# Reshaping a nanobody against a carrier domain

The target is a carrier domain-containing protein from the Rhizobium/Agrobacterium group.

Target sequence: MLDVRSIIRFSLEQSGLGPTRIAEVLAGSQMFGATGILNSLELVHFVARLSEELNIDVFTFMSDLDITSSTAFQSIDDLSRFIESKVNRAA

Starting nanobody, numbered sequentially rather than by an antibody scheme: EVQLVESGGGLVQAGGSLRLSCAASGRTSDIDIVGWFRQAPGKERTFVARIVLRDGSTYYADSVKGRFTISRDNAKNTVYLQMNSLKPEDTAIYYCAALVILDDGEYQDYWGQGTQVTVSS

Computed backbone of the complex, before any changes:
Amino acid sequence: MLDVRSIIRFSLEQSGLGPTRIAEVLAGSQMFGATGILNSLELVHFVARLSEELNIDVFTFMSDLDITSSTAFQSIDDLSRFIESKVNRAA
Amino acid sequence: EVQLVESGGGLVQAGGSLRLSCAASGRTSDIDIVGWFRQAPGKERTFVARIVLRDGSTYYADSVKGRFTISRDNAKNTVYLQMNSLKPEDTAIYYCAALVILDDGEYQDYWGQGTQVTVSS
């Protein structure tokens, strides 16, 4: 069983976020956009790193994210649900 | 809008090397990630490598690690794939792709037309 929240935490760490901002994301804060925790470069690194941890190329990952949910990356809960669905399809 | 043109494909003996180029034009400053994919006849297109343009960080498919190197020349808006120790199973059409990631998490991707690589045994 894949621990999705640990994968997200690791991907955030690898994108340069410190413990305080990671804790805010894990608590449900908005991840990107005008009020989001991640800036544009951090977002790029996060999606690239996250896709690597899921063994899905980033191009496919972003295409599936766009198709399957309009809100999948607004919060960690929405992102976690998307990732769980993607992992099941990749198996 | 972004246009991508691959070049550098051809016929090479097993064990040989080739360098592919992906030249980008148009709104190239918007490109976040460039990747290479390949498609062998009758097979699905598969990932080869990608590079994040702003800091040069790379990632490779396991089948090419240690043999292929992706690199960039931002001044020329060009990304390269150096392919060493080529094997017949590397034979494919190689596609370059660019990914633009928008602030709201939406994305746009752009694809080149491909360049043929043929590795003879």

All structures here are modeled, so every effect on binding is a prediction, not a measurement.

## First contacts in CDR3 and CDR2

Introduced into the starting design, p.Ile101Leu produces no net change in predicted binding. Either isomer in this CDR3 position rests against the target's Leu43 and Val44, a like-for-like hydrophobic trade. Elsewhere, binder Leu99 reaches target Met62, while binder Arg50 comes close to the like-charged target Arg49. The starting design remains the incumbent, the best so far.

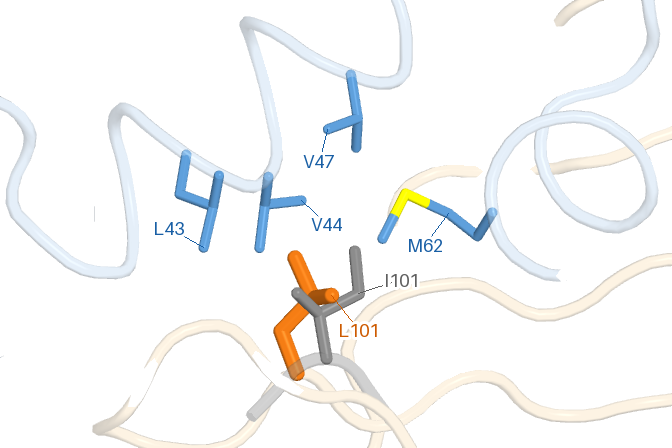
The p.Ile101Leu change beside target Leu43, Val44, Val47 and Met62, with the old side chain gray, the new one orange and target residues blue. The close-ups each come from a single predicted structure, whose polar contacts are dashed; the text counts only contacts that most of the models share.

The p.Asp55Leu variant's predicted engagement with the target remains steady. In CDR2, the aspartate only grazes target His45, whereas leucine lies against both His45 and Leu41. The added nonpolar contact brings no evident reward, and the change is dropped.

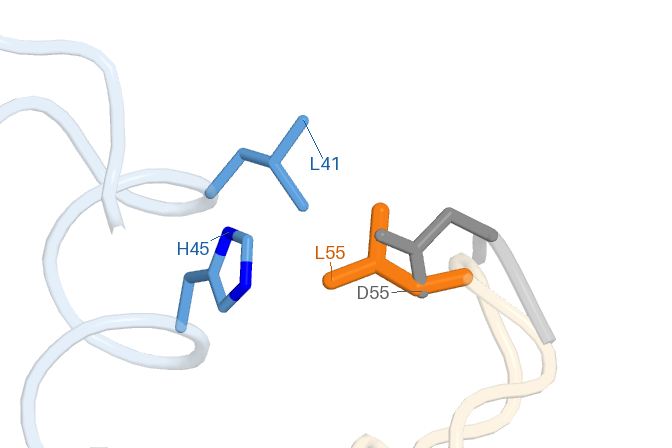
The p.Asp55Leu change near target Leu41 and His45.

## Around the target's Phe59

Given p.Val34Tyr + p.Gly35Val + p.Ser57His, the model expects greatly diminished binding and cannot place the nanobody reliably. In the incumbent, CDR1 residues Val34 and Gly35 just brush target Phe59, and CDR2's Ser57 has no consistent partner. Extra bulk near Phe59 may crowd the interface or the nanobody's own fold, but no single change can be blamed.

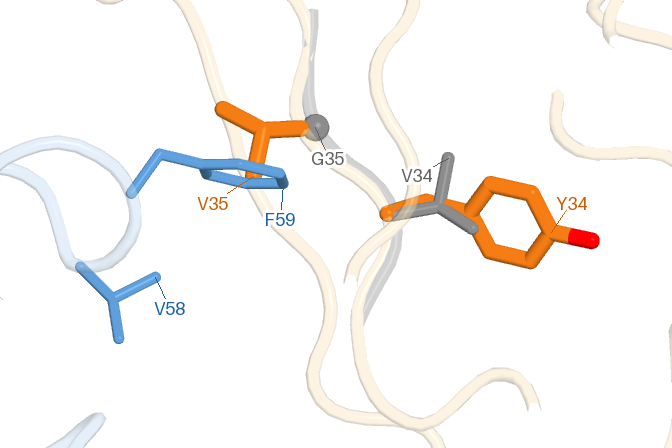
The p.Gly35Val and p.Val34Tyr changes laid onto the incumbent's pose, near target Val58 and Phe59.

The combination p.Tyr59Arg + p.Ala97Trp + p.Asp104Tyr is predicted to destabilize the complex severely, again leaving no trustworthy arrangement. Beforehand, binder Tyr59 leans on target Glu52, Ala97 sits against target Phe59, and Asp104 skims target Phe32 and Phe73. Arginine might seem a good partner for Glu52, but a tryptophan in an alanine's space could overwhelm any benefit. The incumbent stays.

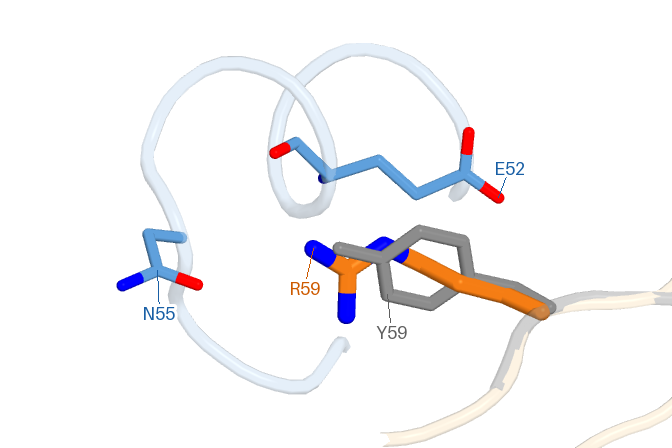
The p.Tyr59Arg change laid onto the incumbent's pose, near target Glu52 and Asn55.

## The CDR3 tip and the His45 edge

Next comes p.Ile101Leu + p.Asp103Tyr + p.Asp104Glu, which leaves predicted binding essentially unaffected. Binder Leu101 keeps target Leu43 and Val44 and adds Met62, which binder Leu99 also reaches, while binder Val52 meets target Val44. The two aspartates have only glancing contacts, and their replacements merely skim target Phe32, so the new aromatic ring seems to find little to do. None of these changes is kept.

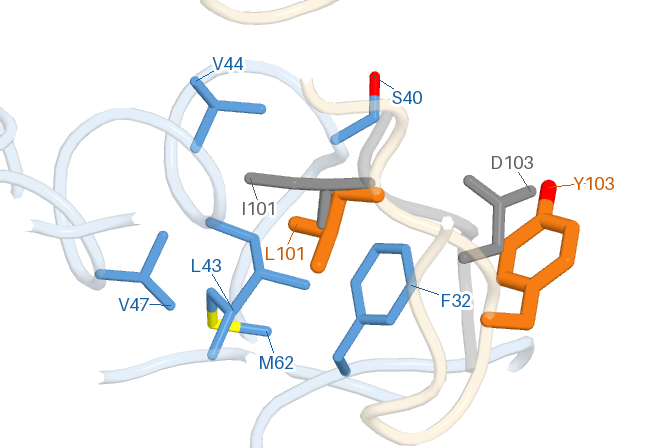
The p.Ile101Leu and p.Asp103Tyr changes near target Phe32, Leu43, Val44 and Met62.

Compared with the incumbent, the predicted outcome for p.Asp55Ser is a gain. Where aspartate only brushes target His45, serine forms a hydrogen bond to it, and binder Val52 settles against target Val44. Since leucine here made no difference, a small, well-placed polar group seems to matter more than simply removing the charge. This variant becomes the incumbent.

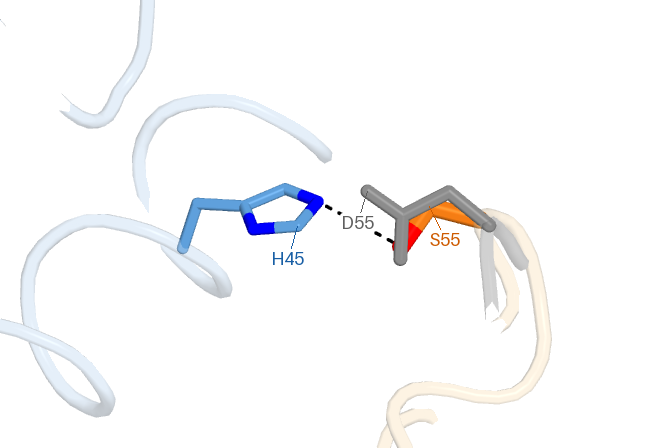
The p.Asp55Ser change beside target His45.

Added to that design, p.Arg54Ser + p.Tyr59Leu + p.Asp103Glu produces a gain in predicted binding. Binder Arg54 gives up a hydrogen bond to target Ser40 and contact with Leu41, and the new Ser54 takes over the His45 hydrogen bond from Ser55. Binder Val52 loses touch with target Val44 and His45, while Leu59 rests on target Glu52 as tyrosine did.

In CDR3, Glu103 turns a glancing contact into a backbone-to-backbone hydrogen bond with target Gly33, which may help anchor the loop. The credit cannot be divided, and all three changes enter the incumbent.

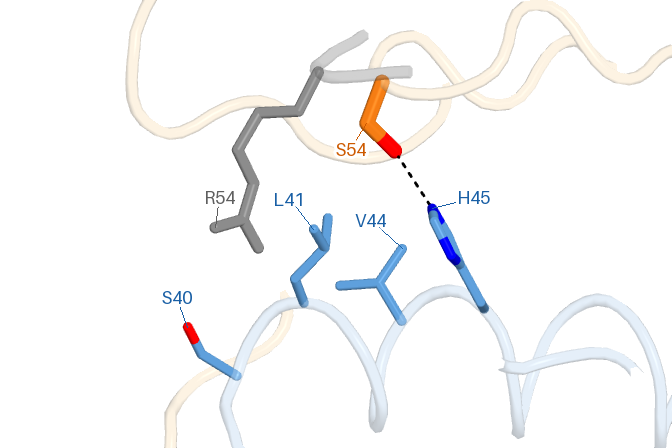
The p.Arg54Ser change near target Ser40, Leu41, Val44 and His45.

## The Val44, Val58 and Phe59 surface

The p.Asp32Trp + p.Ala98Phe + p.Asp109Ile variant's engagement with the target likely fades. Binder Asp32 lies against target Val44, but tryptophan finds no lasting partner. Phe98 skims target Phe59 just as alanine did, and Ile109 makes fuller contact than aspartate, with target Phe59 and Ser63.

Binder Tyr107 trades contact with target Ser63 for Phe73 and hydrogen bonds to the Met62 and Asp66 backbone, while binder Leu99 slips off target Val58. The losses apparently outweigh the additions, and the variant is set aside.

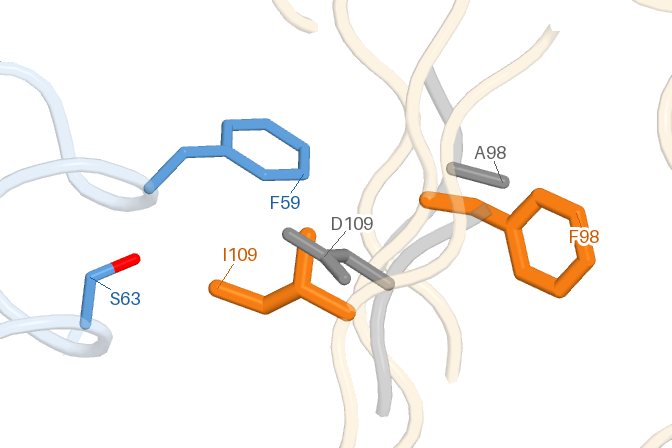
The p.Asp109Ile and p.Ala98Phe changes near target Phe59 and Ser63.

With p.Ser54Ala + p.Leu99Gly + p.Glu103Asp, the model expects far weaker binding and finds no dependable pose. Alanine lacks the hydroxyl that bonds to target His45, and glycine removes the side chain covering target Val58 and Phe59. Position 103, whose backbone bonds to target Gly33, returns to its original residue. Stripping the hydrophobic cover is a plausible cause, though it is not tested alone.

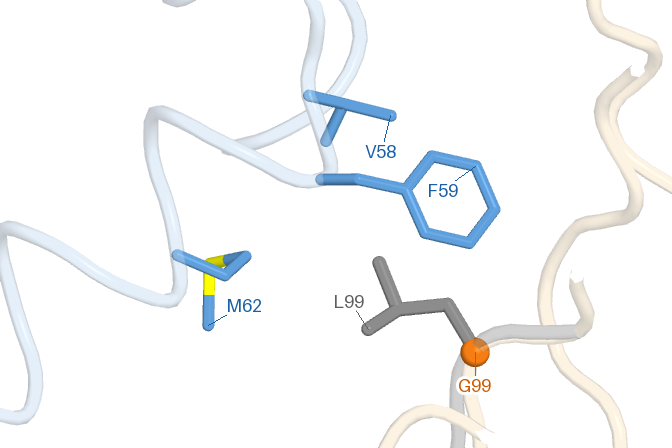
The p.Leu99Gly change laid onto the incumbent's pose, near target Val58, Phe59 and Met62.

For p.Val34Tyr + p.Leu99Tyr + p.Leu102Pro, the prediction is a heavily destabilized complex with no reliable geometry. Tyrosines replace binder Leu99, which lies on target Val58 and Phe59, and Val34, at the fringe of Phe59. Proline replaces a leucine that grazes target Leu43, and it restricts the backbone. Crowding or a distorted CDR3 could each be responsible, and the incumbent stands.

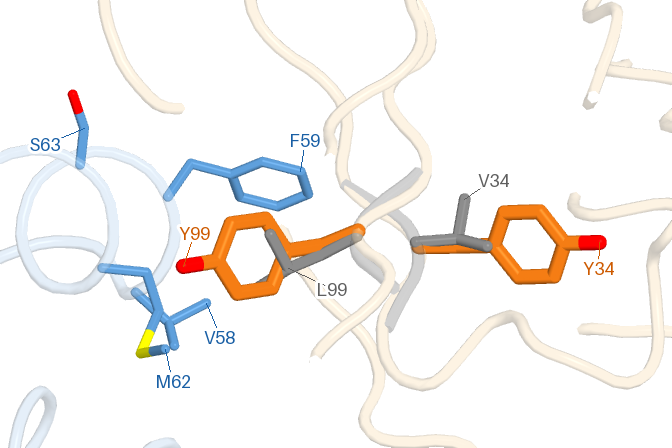
The p.Leu99Tyr and p.Val34Tyr changes laid onto the incumbent's pose, near target Val58, Phe59, Met62 and Ser63.

## CDR3 at Met62 and Gly33

Here the changes are p.Leu59Tyr + p.Tyr107Trp + p.Asp109Ile, and modeled binding is about the same. The restored binder Tyr59 keeps target Glu52 and adds a hydrogen bond to Asn55. Binder Tyr107 contacts target Met62, Ser63 and Asp66, with a hydrogen bond to Ser63. Tryptophan instead bonds to the Met62 backbone and spreads over Met62, Leu65, Asp66 and Phe73.

Binder Ile109 closes on target Phe59, and Arg50 gains target Val58 and a bond to the Ala48 backbone, but Leu99 loses Val58. All this rearrangement yields no clear advantage, so nothing is carried forward.

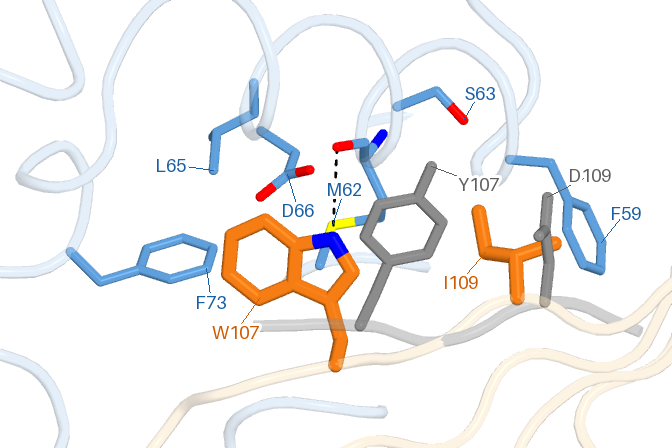
The p.Tyr107Trp and p.Asp109Ile changes near target Phe59, Met62, Leu65, Asp66 and Phe73.

Against the incumbent, p.Glu103Val is predicted to be a wash. The hydrogen bond to target Gly33 joins two backbones, so valine makes it just as glutamate does. The negative charge looks dispensable, though Glu103 stays.

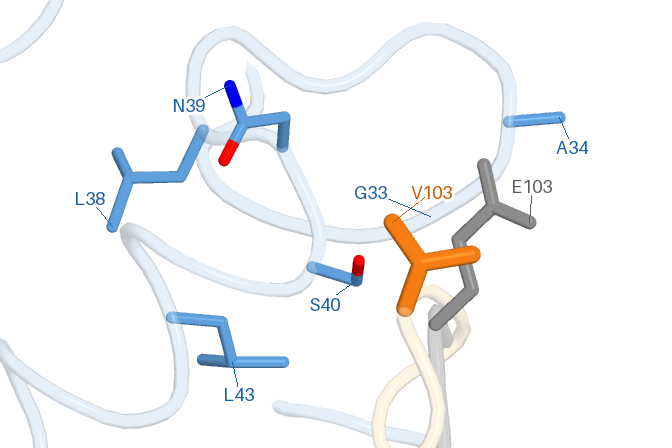
The p.Glu103Val change near target Gly33, Ala34, Ser40 and Leu43.

## CDR1 facing the target

Introduced into the incumbent, p.Asp32Glu produces a loss in predicted binding, and it is not kept. The longer acid still touches target Val44, while binder Leu99 loses target Val58. That contact also vanished in a variant with unchanged predicted binding, so the contacts do not fully explain the loss.

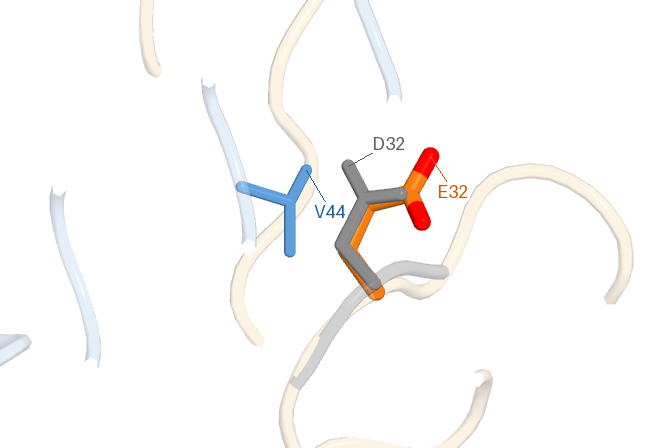
The p.Asp32Glu change beside target Val44.

The p.Ile33Phe + p.Ser54Thr + p.Ala98Gln variant's modeled engagement weakens. Binder Phe33 retains isoleucine's partners, target Val44, Val58 and Phe59, and adds Ala48. Thr54 keeps the bond to target His45 and gains Leu41, while Gln98 still only skims Phe59. Binder Leu99 and Ile101 also reach target Met62 and Val47, respectively. The richer contacts do not account for the result, and the incumbent holds.

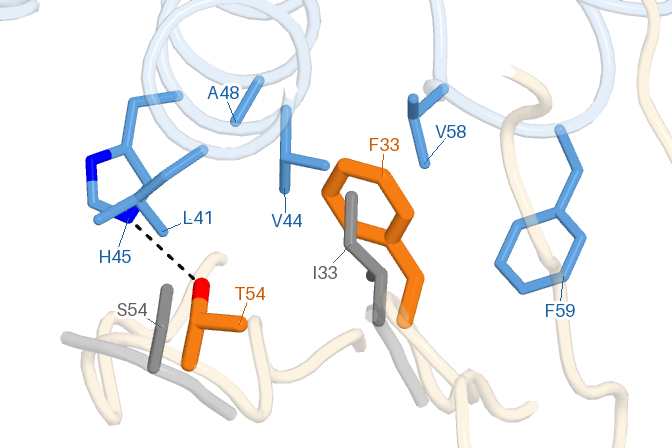
The p.Ile33Phe and p.Ser54Thr changes near target Leu41, Val44, His45, Ala48, Val58 and Phe59.

Given p.Ile33Arg, the model expects sharply diminished binding. The nanobody adopts a different pose, in which arginine forms a salt bridge with target Glu24 in place of isoleucine's contacts with Val44, Val58 and Phe59. Burying a charge among those nonpolar residues would be costly, which probably drives the move. Ile33 stays.

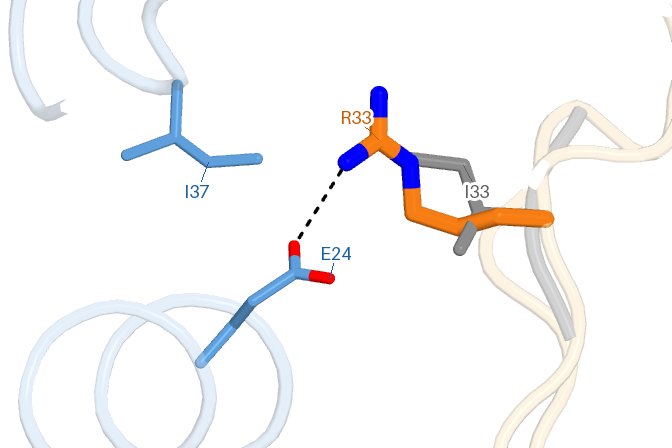
The p.Ile33Arg change near target Glu24 and Ile37, with the old binder laid onto the new pose.

## CDR3 between Leu43 and Phe59

The set p.Ile101Leu + p.Tyr107Trp + p.Asp109Thr is predicted to stabilize the complex. Binder Leu101 keeps target Leu43 and Val44 and exchanges Met62 for Phe32 and Ser40. Trp107 leaves tyrosine's polar partners, target Ser63 and Asp66, for a hydrophobic patch of Leu43, Val44, Val47, Met62 and Phe73. Thr109 rests on target Phe59, which aspartate only grazed. Binder Leu99 also gains target Met62, and Glu106 meets target Ser70.

Leu101 and Trp107 each appeared earlier without a net benefit, so they may work together, with leucine shifting to make room for the ring. This variant becomes the incumbent.

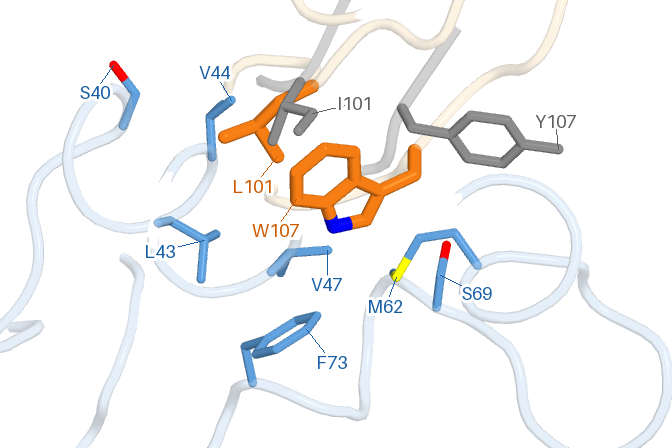
The p.Tyr107Trp and p.Ile101Leu changes near target Ser40, Leu43, Val44, Val47, Met62 and Phe73.

With p.Thr109Ile, predicted binding is essentially unaffected. Isoleucine keeps target Phe59 and adds Ser63, while binder Glu106 loses target Ser70. Either beta-branched residue seems to suit this spot, and threonine is retained.

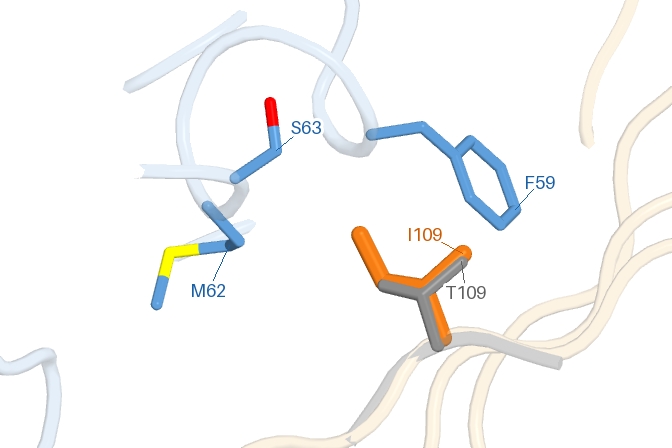
The p.Thr109Ile change near target Phe59, Met62 and Ser63.

Measured against the incumbent in the model, p.Leu99Ile is a loss. Isoleucine still covers target Val58 and Phe59 but no longer reaches Met62, and binder Glu106 again parts from target Ser70. Branching closer to the backbone probably fits this space less well, so leucine stays.

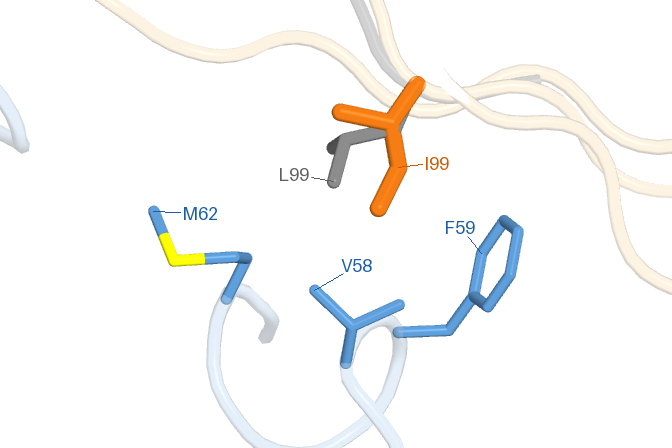
The p.Leu99Ile change near target Val58, Phe59 and Met62.

## What this target wants

The best design carries p.Arg54Ser + p.Asp55Ser + p.Tyr59Leu + p.Ile101Leu + p.Asp103Glu + p.Tyr107Trp + p.Asp109Thr. Its interface is confidently modeled, and its predicted binding is far better than the starting nanobody's.

Final sequence: EVQLVESGGGLVQAGGSLRLSCAASGRTSDIDIVGWFRQAPGKERTFVARIVLSSGSTLYADSVKGRFTISRDNAKNTVYLQMNSLKPEDTAIYYCAALVLLEDGEWQTYWGQGTQVTVSS

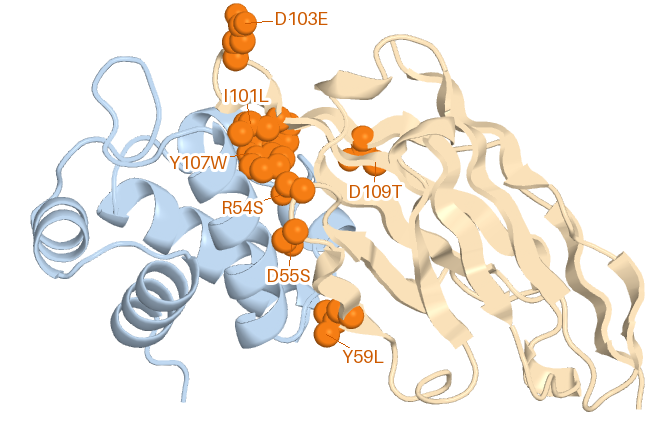
The whole final complex, with the target pale blue, the binder pale orange and the side chains that differ from the start as orange spheres.

The predictions favor well-fitted hydrophobic side chains over the target's Leu43, Val44, Val47, Val58, Phe59, Met62 and Phe73. On the binder, that means isoleucine at 33, leucine at 99, and Leu101 together with Trp107. Ala97, framework Phe37 and a threonine or isoleucine at 109 surround target Phe59, while Phe37 and Phe47 lie against target Asp57.

Around this core, the models favor a small hydroxyl residue at binder position 54 or 55 to bond with target His45, and aspartate over glutamate at 32. Binder Arg50 keeps its salt bridge to target Glu52, though it was never varied. Position 103 accepts glutamate or valine, apparently because it works through its backbone.

The predictions argue against arginine at binder position 33 and even isoleucine at 99. Added bulk at 34, 35 or 97, and glycine or tyrosine at 99, also deserve caution, although these were tried only in combinations. Extra contacts alone are a poor guide to predicted binding on this surface.